Antibody variants against a tautomerase-like protein

The target is a 4-oxalocrotonate tautomerase-like domain-containing protein from Burkholderiaceae, and the sequence here may be one domain of it. Its site spans two helical stretches and neighbouring loops, mixing small hydrophobic side chains with polar and charged ones.

The target sequence is: MPTLEVYLPQGHADDRKASLIQGLTQATVDAIGAPAESVRILLSELPATNIGLGGKLTPAGLPVIIAILIAGRTDAQKEALIAALSETSVAVLDVPLQATRVIIKDIPNTSFGLGGQTARALGR

The starting binder is an antibody Fv with heavy and light chains: VH: QVQLVQSGAEVKKPGASVKVSCKASGYTSTIRPINWVRQAPRQGLEWMGMIQLPIGVTRYAQKFKDRVTMTRDTSTSTVYMELSSLRSEDTAVYYCARLAFPDLKHGWGSYWGQGTLVTVSS VL: DIVMTQTPLSLSVTPGQPASISCRSSESLDHPDYEPGVYWYLHKPGQPPQLLIYLVSNRASGVPDRFSGSGSGTDFTLKISRVEAEDVGVYYCMQQYGTNVTFGGGTKVEIK

Predicted structure:
Amino acid sequence: MPTLEVYLPQGHADDRKASLIQGLTQATVDAIGAPAESVRILLSELPATNIGLGGKLTPAGLPVIIAILIAGRTDAQKEALIAALSETSVAVLDVPLQATRVIIKDIPNTSFGLGGQTARALGR
Amino acid sequence: QVQLVQSGAEVKKPGASVKVSCKASGYTSTIRPINWVRQAPRQGLEWMGMIQLPIGVTRYAQKFKDRVTMTRDTSTSTVYMELSSLRSEDTAVYYCARLAFPDLKHGWGSYWGQGTLVTVSS
Amino acid sequence: DIVMTQTPLSLSVTPGQPASISCRSSESLDHPDYEPGVYWYLHKPGQPPQLLIYLVSNRASGVPDRFSGSGSGTDFTLKISRVEAEDVGVYYCMQQYGTNVTFGGGTKVEIK
């Protein structure tokens, strides 16, 4: 049940954002074997005045992707996910690879809720 | 072990088209762009474009944009480069490549197909 | 499109001597937030091109430490501290920004 919080600068066309969602979903499926229907992606577009890097306002601090996973994936799966999300961002957003940042947050299956039940209670 | 395996050499007449295939094997994810690069006899490397296999995002070099089409078949992990309206100056070795990238096991590297010779002669 | 201009076009080197190859971009590749996307390849006869240097100055996997890269702005350099017979081939600089890629014209290195 991966949840991706994706921060990008304002100004991308709607069809590019749709391609990004499709690409990041497929990247997650390929890297960690999650079912495509279980991948949730939230895009947050930030104006240039809301993006800082090194104490300066710049859109160059994005994209940033925070991938929230239920704990249990291997280091190799996490490395594959970081690579896949980064490369997808380059291809779709036309950003340099060194601009991409991916952060994986593992959470306990007791800290993920679906329909009012924990992932643990659902057998996950 | 990542490998890029290309289709065999082709001989074409001017005005025809050629379609070169590139099969990626040795890994399950094809999320990374596959680039097409050519080298004409006694000339340098020339980037033609790229395609990202999972969703088909493409970008073409300006020189080739009106004559090149890149497609993919995700079920076979294969990408294709088709160059139309061939001229004699299109005689070259055509490479598919994963250009400079971090590799999970080997640090930064690149992978190149073996090359496909396309000869355009009247 | 960014043009990458290499000099010299060819280089004939006595074994064990240093070699230096220059690459100049048509505009600054400096970015306040990122290393320049500058790469060096060696293309030996009968082999696919091999990545030597990534992001200006970092050696790729398995590349001997006699190869080093440097530069900023519009000027980038590949150095070979002691040329060996296996280093013969054509060297290319490459810039990459996002999905856009441009190769330099190449520098042929030979042993004399």
């Amino acid at each position: 049940m991966p949840t991706l919080e994706v921060y990008l600068p304002q100004g991308h066309a709607d069809d590019r954002k749709a391609s990004l969602i499709q690409g990041l979903t497929q990247a997650t499926v390929d890297a960690i074997g999650a079912p495509a229907e279980s991948v949730r992606i939230l895009l947050s577009e930030l104006p240039a005045t809301n993006i800082g890097l090194g104490g300066k306002l710049t859109p160059a601090g994005l994209p940033v992707i925070i991938a929230i996973l239920i704990a249990g994936r291997t280091d190799a799966q996490k490395e594959a996910l970081i690579a896949a999300l980064s490369e997808t961002s380059v291809a779709v957003l036309d950003v340099p690879l060194q601009a991409t940042r991916v952060i994986i947050k593992d959470i306990p299956n007791t800290s993920f809720g679906l329909g009012g039940q924990t992932a643990r209670a659902l057998g996950r | 072990q990542v490998q890029l395996v290309q289709s065999g050499a082709e001989v074409k007449k001017p005005g025809a088209s050629v379609k070169v295939s590139c099969k990626a094997s040795g890994y399950t994810s094809t999320i990374r762009p596959i680039n097409w690069v050519r080298q004409a006899p006694r000339q340098g490397l020339e980037w033609m474009g790229m395609i990202q296999l999972p969703i088909g995002v493409t970008r073409y070099a300006q020189k080739f944009k009106d004559r090149v089409t890149m497609t993919r078949d995700t079920s076979t992990s294969t990408v294709y480069m088709e160059l139309s309206s061939l001229r004699s100056e299109d005689t070259a070795v055509y490479y598919c490549a994963r250009l400079a990238f971090p590799d999970l096991k080997h640090g930064w590297g690149s992978y190149w197909g073996q090359g496909t010779l396309v000869t355009v002669s009247s | 499109d960014i043009v990458m201009t290499q000099t010299p076009l060819s280089l004939s080197v006595t074994p064990g001597q240093p070699a230096s190859i220059s690459c100049r971009s048509s505009e600054s590749l400096d970015h306040p937030d990122y290393e320049p996307g500058v790469y060096w390849y060696l293309h030996k006869p009968g082999q696919p091109p091999q990545l030597l240097i990534y992001l200006v100055s970092n050696r790729a996997s398995g590349v001997p430490d006699r190869f080093s890269g440097s530069g900023s702005g519009t000027d980038f350099t590949l150095k070979i501290s002691r040329v060996e017979a296996e280093d013969v081939g054509v060297y290319y600089c490459m810039q990459q920004y996002g999905t856009n890629v441009t190769f330099g014209g190449g520098t042929k290195v030979e042993i004399k």

Binder residues are marked heavy or light, and numbering runs sequentially along each chain, not by an antibody scheme. All structures and binding outcomes here are computed predictions, not measurements. Each round is compared with the baseline, the best design so far, and its substitutions are carried forward only if they improve on it.

Heavy Pro54 rests against target Gln26, while heavy Ser29 and His106 make no lasting contact. Do heavy Ser29Phe, Pro54Asn and His106Ser reduce affinity? No, predicted affinity stays about the same. Heavy Asn54 keeps that contact and hydrogen-bonds to the backbone of target Gly23, but heavy Trp108 leaves target Leu97, so gain and loss may cancel.

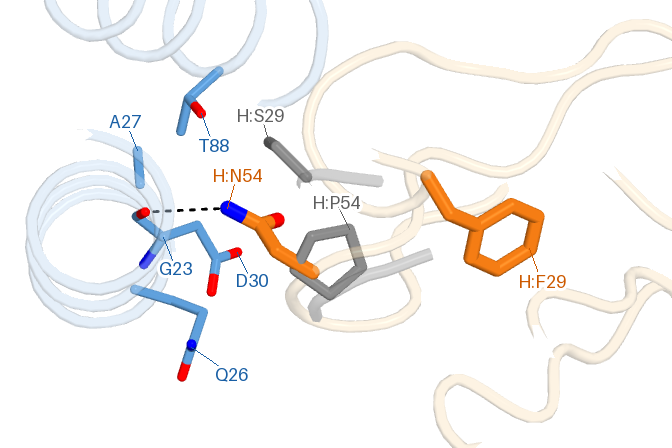
Heavy Pro54Asn and Ser29Phe, with old side chains gray and new ones orange, are shown with target Gly23, Gln26 and Asp30 in blue. Throughout, dashed lines are the polar contacts of just the one model drawn; the text counts only contacts that most of the models share.

Heavy Pro102 lies against target Leu97, and light Thr99 touches target Ala91 and hydrogen-bonds to target Asp94. Is it true that heavy Pro102Gly and light Thr99Ile leave binding unaffected? No, predicted binding drops sharply. No reliable complex emerges; glycine may loosen its loop, and isoleucine lacks threonine's hydrogen-bonding hydroxyl.

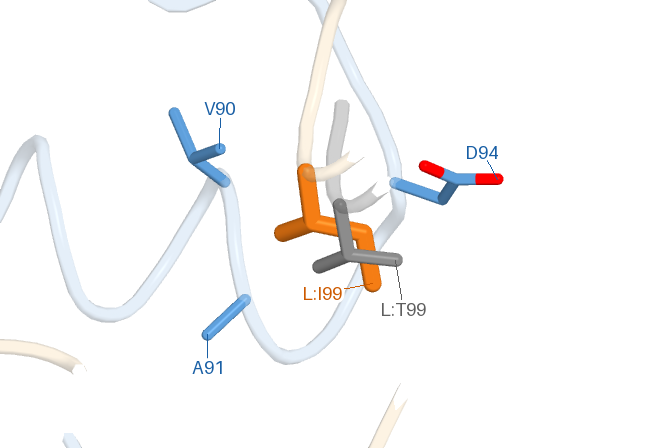
Light Thr99Ile is shown with target Val90, Ala91 and Asp94.

Heavy Phe101 grazes target Glu87, and light Tyr97 leans on target Pro96. Judge heavy Phe101Tyr with light Tyr97Asn: does binding drop? No, it is predicted to hold steady. Heavy Tyr101 meets target Glu87 and Leu97, perhaps offsetting light Asn97's fainter contact and the withdrawal of light Asp33 and Tyr34 from packing against target Ala60.

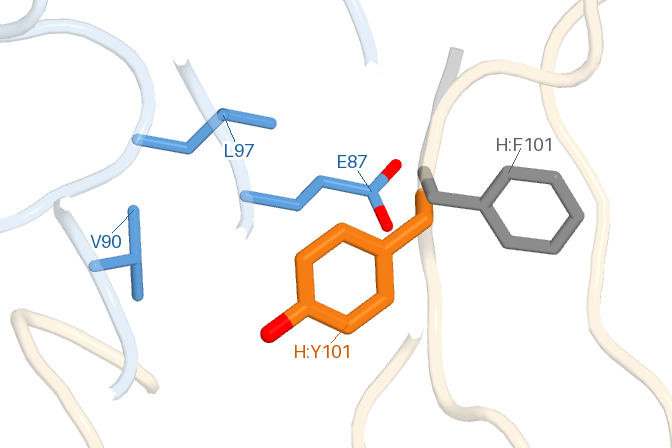
Heavy Phe101Tyr is shown with target Glu87, Val90 and Leu97.

Heavy Arg59 forms a salt bridge with target Asp94, light His31 brushes target Ala60, and light Glu35 makes a backbone hydrogen bond with target Gln98. Would heavy Arg59Tyr with light His31Val and Glu35Thr make the binder better? Probably not; it looks worse. Its placement is uncertain, and removing the salt bridge is only one possible cause.

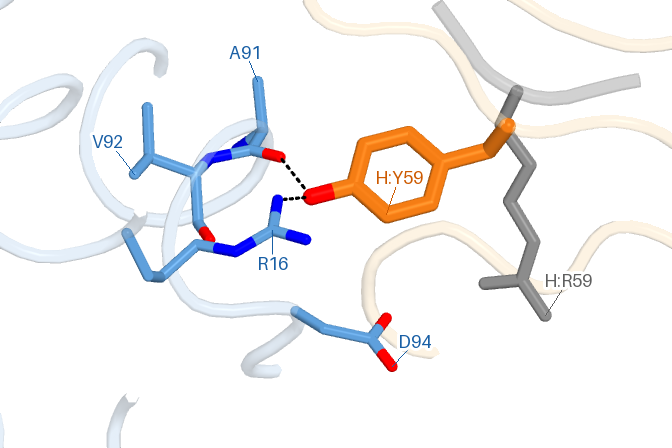
Heavy Arg59Tyr is shown with target Arg16 and Asp94.

Heavy Pro102 and Trp108 both press on target Leu97, while light Gly98 skims target Val90, Asp94, Val95 and Pro96. Do heavy Pro102Arg and Trp108Met with light Gly98Leu hold the target more firmly than the baseline does? No, far less firmly, by prediction. With no dependable structure, we can only suspect disrupted hydrophobic packing or crowding where glycine sat.

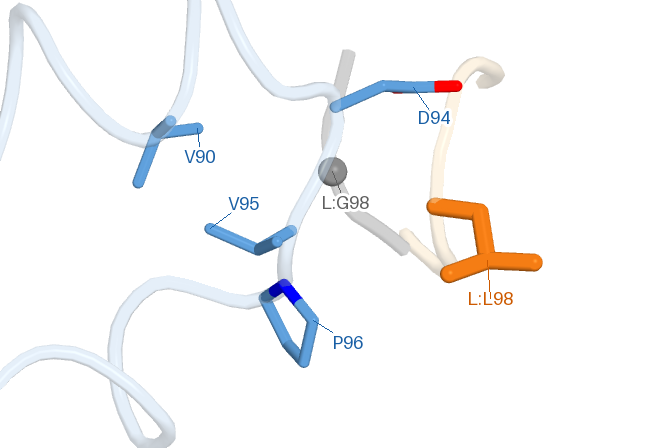
Light Gly98Leu is laid onto the baseline's pose beside target Val90, Asp94, Val95 and Pro96.

Heavy Ser29 has no steady partner, heavy Pro33 grazes target Glu87, and light Gly37 grazes target Gln98. Do heavy Ser29Glu and Pro33Leu with light Gly37Arg reduce affinity? Yes, predicted affinity falls greatly. The binder finds no convincing position; a long, charged arginine may not fit glycine's place, though this round cannot isolate it.

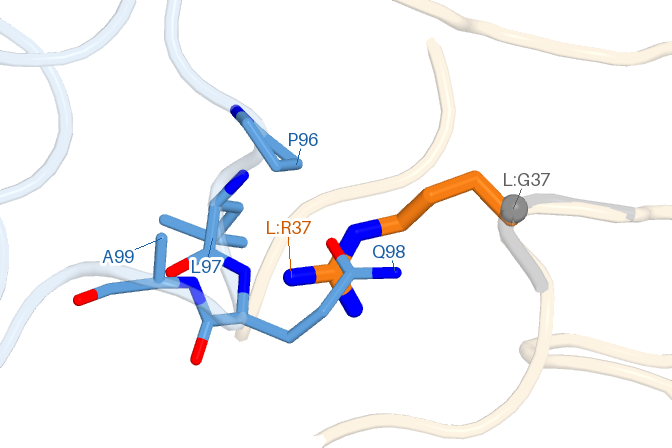
Light Gly37Arg is laid onto the baseline's pose beside target Pro96, Leu97, Gln98 and Ala99.

Light Tyr34 covers target Ala60, Pro96, Gln98 and Ala99 and hydrogen-bonds to the backbone of the first. Would light Tyr34Asn, with light Gly98Asn and heavy Ser29Thr, leave binding unaffected? No, computed binding drops steeply. The new contacts are unresolved, but asparagine probably cannot span the ring's patch, and it may crowd the glycine site.

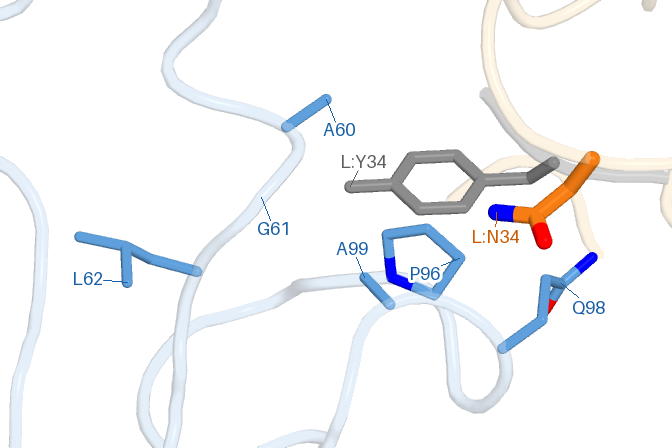
Light Tyr34Asn is laid onto the baseline's pose beside target Ala60, Pro96, Gln98 and Ala99.

Heavy Leu104 sits against target Glu79 and Ala80, and light Pro36 just reaches target Gln98. Consider heavy Leu104Arg with light Pro36Gln: does binding drop? Yes, it is predicted to drop. No trustworthy arrangement shows why; losing leucine's packing or proline's rigidity could contribute.

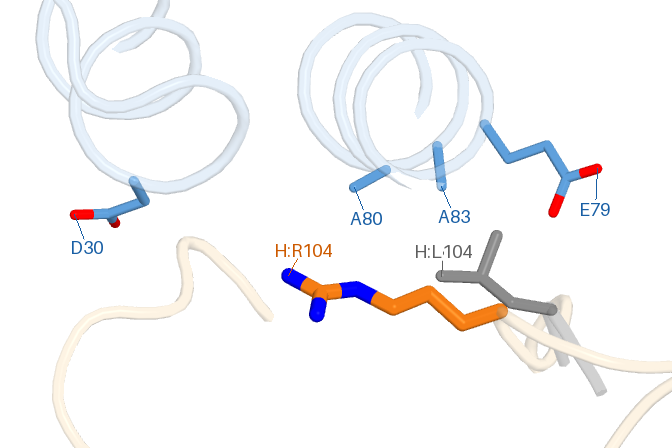
Heavy Leu104Arg is shown with target Glu79, Ala80 and Ala83.

Heavy Pro33 brushes target Glu87, heavy Pro54 meets target Gln26, and heavy Ile55 lies on target Gln22 and Gly23. Would heavy Pro33Ile, Pro54Asn and Ile55Val make the binder better? Probably, yes; it looks far better and becomes the baseline. Heavy Ile33 nestles against target Glu87 and Ala91, heavy Asn54 keeps its partner, and heavy Val55 makes only glancing contacts. Light Asp33 and Tyr34 lose their packing against target Ala60. Branched isoleucine filling space along the helix is a plausible reason, but the gain belongs to the set.

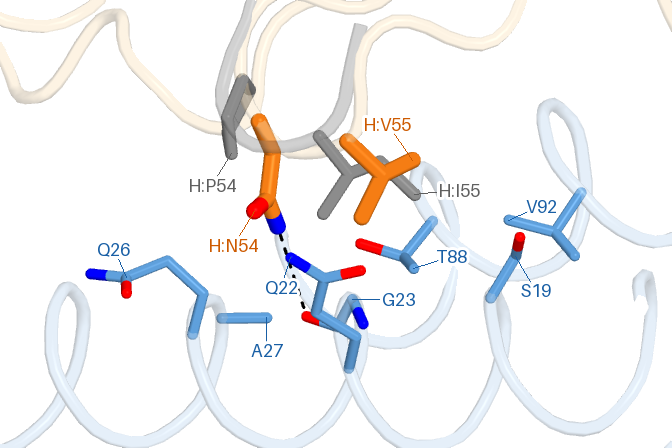
Heavy Ile55Val and Pro54Asn are shown with target Ser19, Gln22, Gly23, Gln26 and Val92.

In this baseline, heavy Arg32 grazes target Glu87, light Tyr34 covers target Pro96, Gln98 and Ala99, and light Gly98 still skims the same target loop. Do heavy Arg32Lys with light Tyr34Arg and Gly98Asp hold the target more firmly? No, the predicted hold is much weaker. The complex is too uncertain to read, though an aromatic ring is gone and the new aspartate may repel target Asp94.

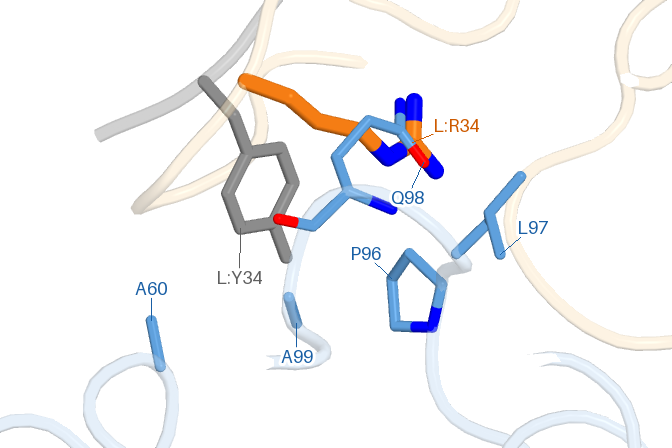
Light Tyr34Arg is laid onto the baseline's pose beside target Pro96, Gln98 and Ala99.

Heavy Thr30 has no lasting contact, and heavy Arg59 now lies near the like charge of target Arg16. Do heavy Thr30Asn and Arg59Met reduce affinity? No, modelled affinity is about unchanged. Heavy Asn30 brushes target Asp30, heavy Met59 brushes target Asp94, and light Leu55 leaves target Gln98. The arginine seems dispensable here, perhaps because it sits between opposite charges.

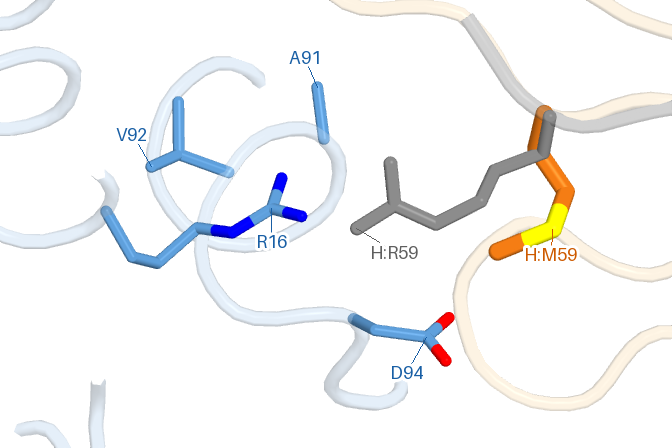
Heavy Arg59Met is shown with target Arg16 and Asp94.

Light Tyr34 and Leu55 both contact target Gln98, and light Gly98 lies beside target Pro96. Is it true that light Tyr34Val, Leu55Gln and Gly98Tyr leave binding unaffected? No, expected binding falls a long way. No reliable pose remains, and lost ring packing or added bulk at the glycine could each be responsible.

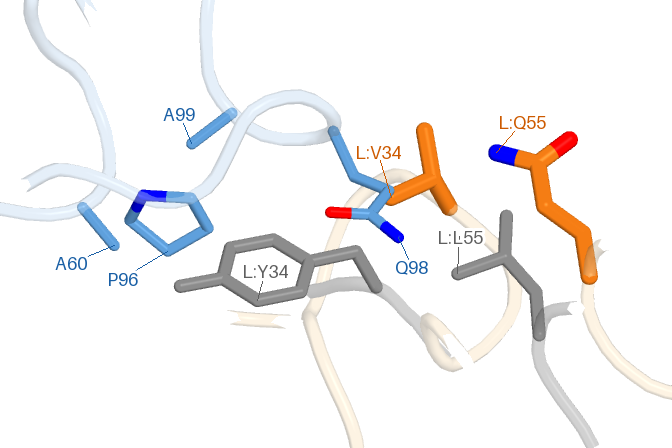
Light Tyr34Val and Leu55Gln are shown with target Ala60, Pro96, Gln98 and Ala99.

Light Tyr97 rests on target Pro96, and light Asn100 just reaches target Asp94. Judge light Tyr97Asp with Asn100Leu: does binding drop? No, predicted binding climbs, and both substitutions join the baseline. Both new residues graze target Asp94, light Asp97 also grazes target Pro96, and light Leu55 loses target Gln98. These contacts do not explain the gain.

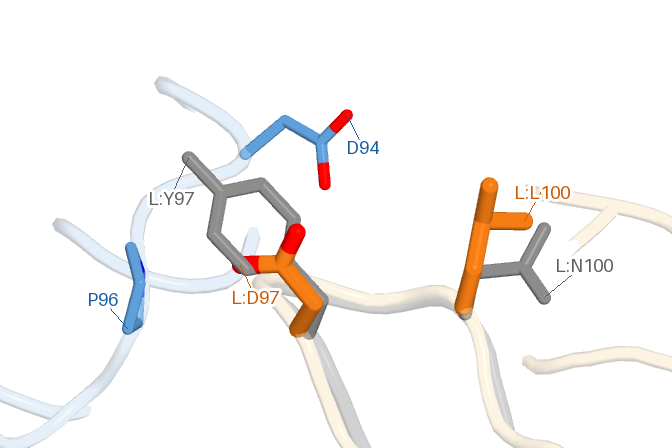
Light Tyr97Asp and Asn100Leu are shown with target Asp94 and Pro96.

Heavy Ile31 leans on target Ala27, heavy Met50 brushes target Ala91, and light Gly98 keeps its faint contacts around target Val95. Would heavy Ile31Gly and Met50Tyr with light Gly98Trp improve the binder? Probably not; it looks far worse. The new residues hardly engage the target. Heavy Gln52 gains a hydrogen bond to target Thr88 and heavy Val57 meets target Ala91, but light Thr99 loses that alanine and its backbone hydrogen bond with target Asp94. Tryptophan may be prying its neighbour away.

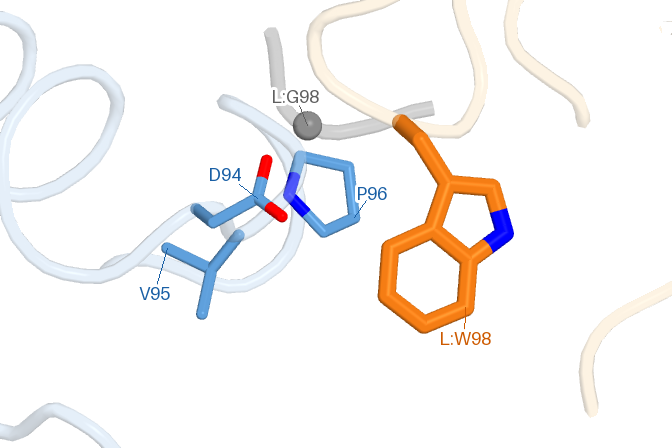
Light Gly98Trp is shown with target Asp94, Val95 and Pro96.

Heavy Ser29 now contacts target Asp30, and heavy Leu104 contacts target Glu79. Do heavy Ser29Phe and Leu104Pro leave the target bound more firmly? No, about as firmly, by prediction. Heavy Pro104 keeps its partner, while heavy Phe29 has none. Heavy Thr30 hydrogen-bonds to target Asp30 and heavy Val57 meets target Val92, which may compensate.

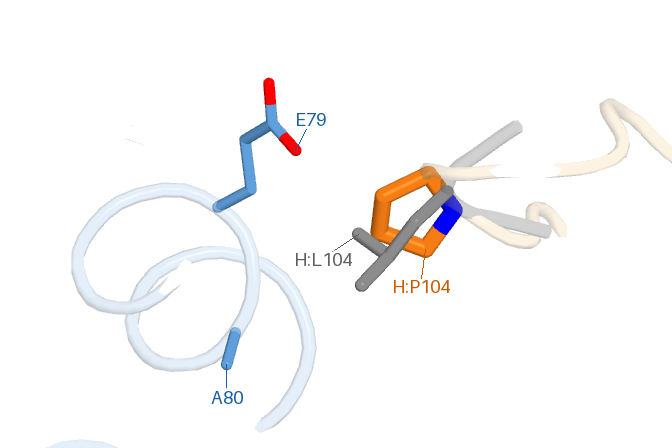
Heavy Leu104Pro is shown with target Glu79 and Ala80.

Heavy Gln52 lies against target Ala91, and heavy Asn54 against target Gln26. Do heavy Gln52Asp and Asn54Gln reduce affinity? No, they raise predicted affinity, and both enter the baseline. Heavy Asp52 keeps its contact, heavy Gln54 only brushes its partner, and heavy Leu104 leaves target Glu79. Heavy Arg32, however, settles against target Ala27 and Ala84 and hydrogen-bonds to target Thr88, so the benefit may be indirect.

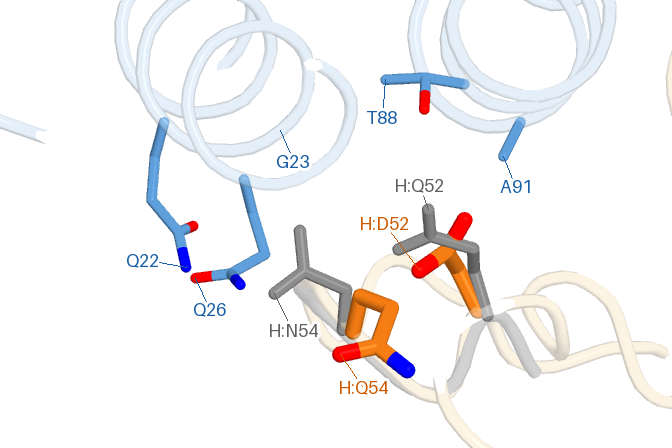
Heavy Asn54Gln and Gln52Asp are shown with target Gln26, Thr88 and Ala91.

Heavy Arg98 forms a salt bridge with target Glu87, heavy Pro102 presses on target Leu97, and light Gly98 still skims target Asp94 through Pro96. Would heavy Arg98Tyr and Pro102Leu with light Gly98Trp leave binding unaffected? No, predicted binding drops severely. No credible complex forms; the lost charge pair, the altered loop and the added bulk are all suspects.

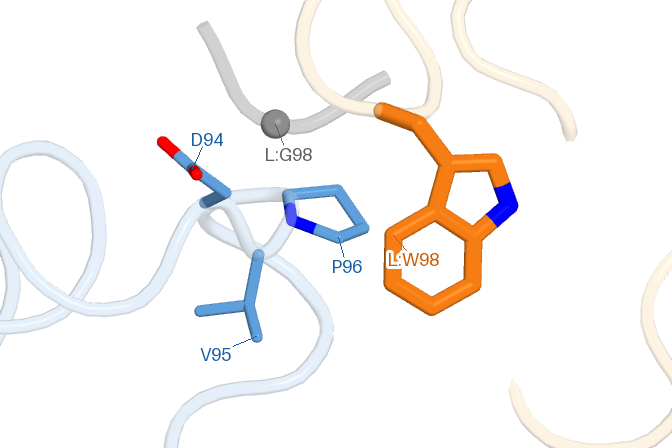
Light Gly98Trp is shown with target Asp94, Val95 and Pro96.

The best design of the series differs from the start by heavy Pro33Ile, Gln52Asp, Pro54Gln and Ile55Val, and light Tyr97Asp and Asn100Leu. It ranks far above the start in prediction, with a confidently modelled interface.

Its sequence is: VH: QVQLVQSGAEVKKPGASVKVSCKASGYTSTIRIINWVRQAPRQGLEWMGMIDLQVGVTRYAQKFKDRVTMTRDTSTSTVYMELSSLRSEDTAVYYCARLAFPDLKHGWGSYWGQGTLVTVSS VL: DIVMTQTPLSLSVTPGQPASISCRSSESLDHPDYEPGVYWYLHKPGQPPQLLIYLVSNRASGVPDRFSGSGSGTDFTLKISRVEAEDVGVYYCMQQDGTLVTFGGGTKVEIK

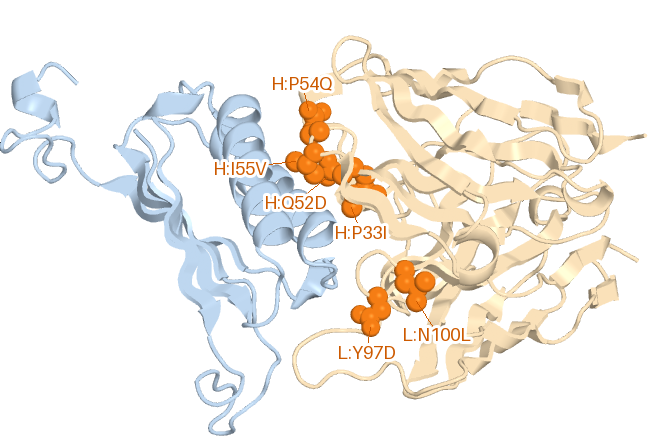
The whole final complex shows the target in pale blue, the binder in pale orange and the side chains that differ from the start as orange spheres.

What, then, does this target want from a binder? Along its helices, the predictions favor positive charges facing the acids and close packing over the alanines. Heavy Arg32 pairs with target Asp30 and hydrogen-bonds to target Thr88, while heavy Arg98 pairs with target Glu87. Hydrophobic heavy Ile33 covers target Glu87, Val90 and Ala91, with heavy Met50 and Asp52 joining it on that alanine. Heavy Arg59 pairs with target Asp94, though methionine is tolerated in an earlier baseline.

Around target Asp94 through Ala99, they favor nonpolar rings, heavy Pro102 and Trp108, against target Leu97, and aromatic light Tyr34 across target Pro96, Gln98 and Ala99. Small, polar light Thr99 hydrogen-bonds to target Asp94, light Glu35 makes a backbone hydrogen bond with target Gln98, and acidic light Asp33 pairs with target Arg101. Light Asp97 and Leu100 are favored together, for reasons the contacts leave open.

The predictions also favor keeping light Gly98 free of a side chain. Every variant replacing it, light Tyr34 or heavy Pro102 fares far worse. None of these is changed alone, and the tyrosine always changes with the glycine, so their separate importance is uncertain, but replacing any of them is the clearest predicted risk to avoid.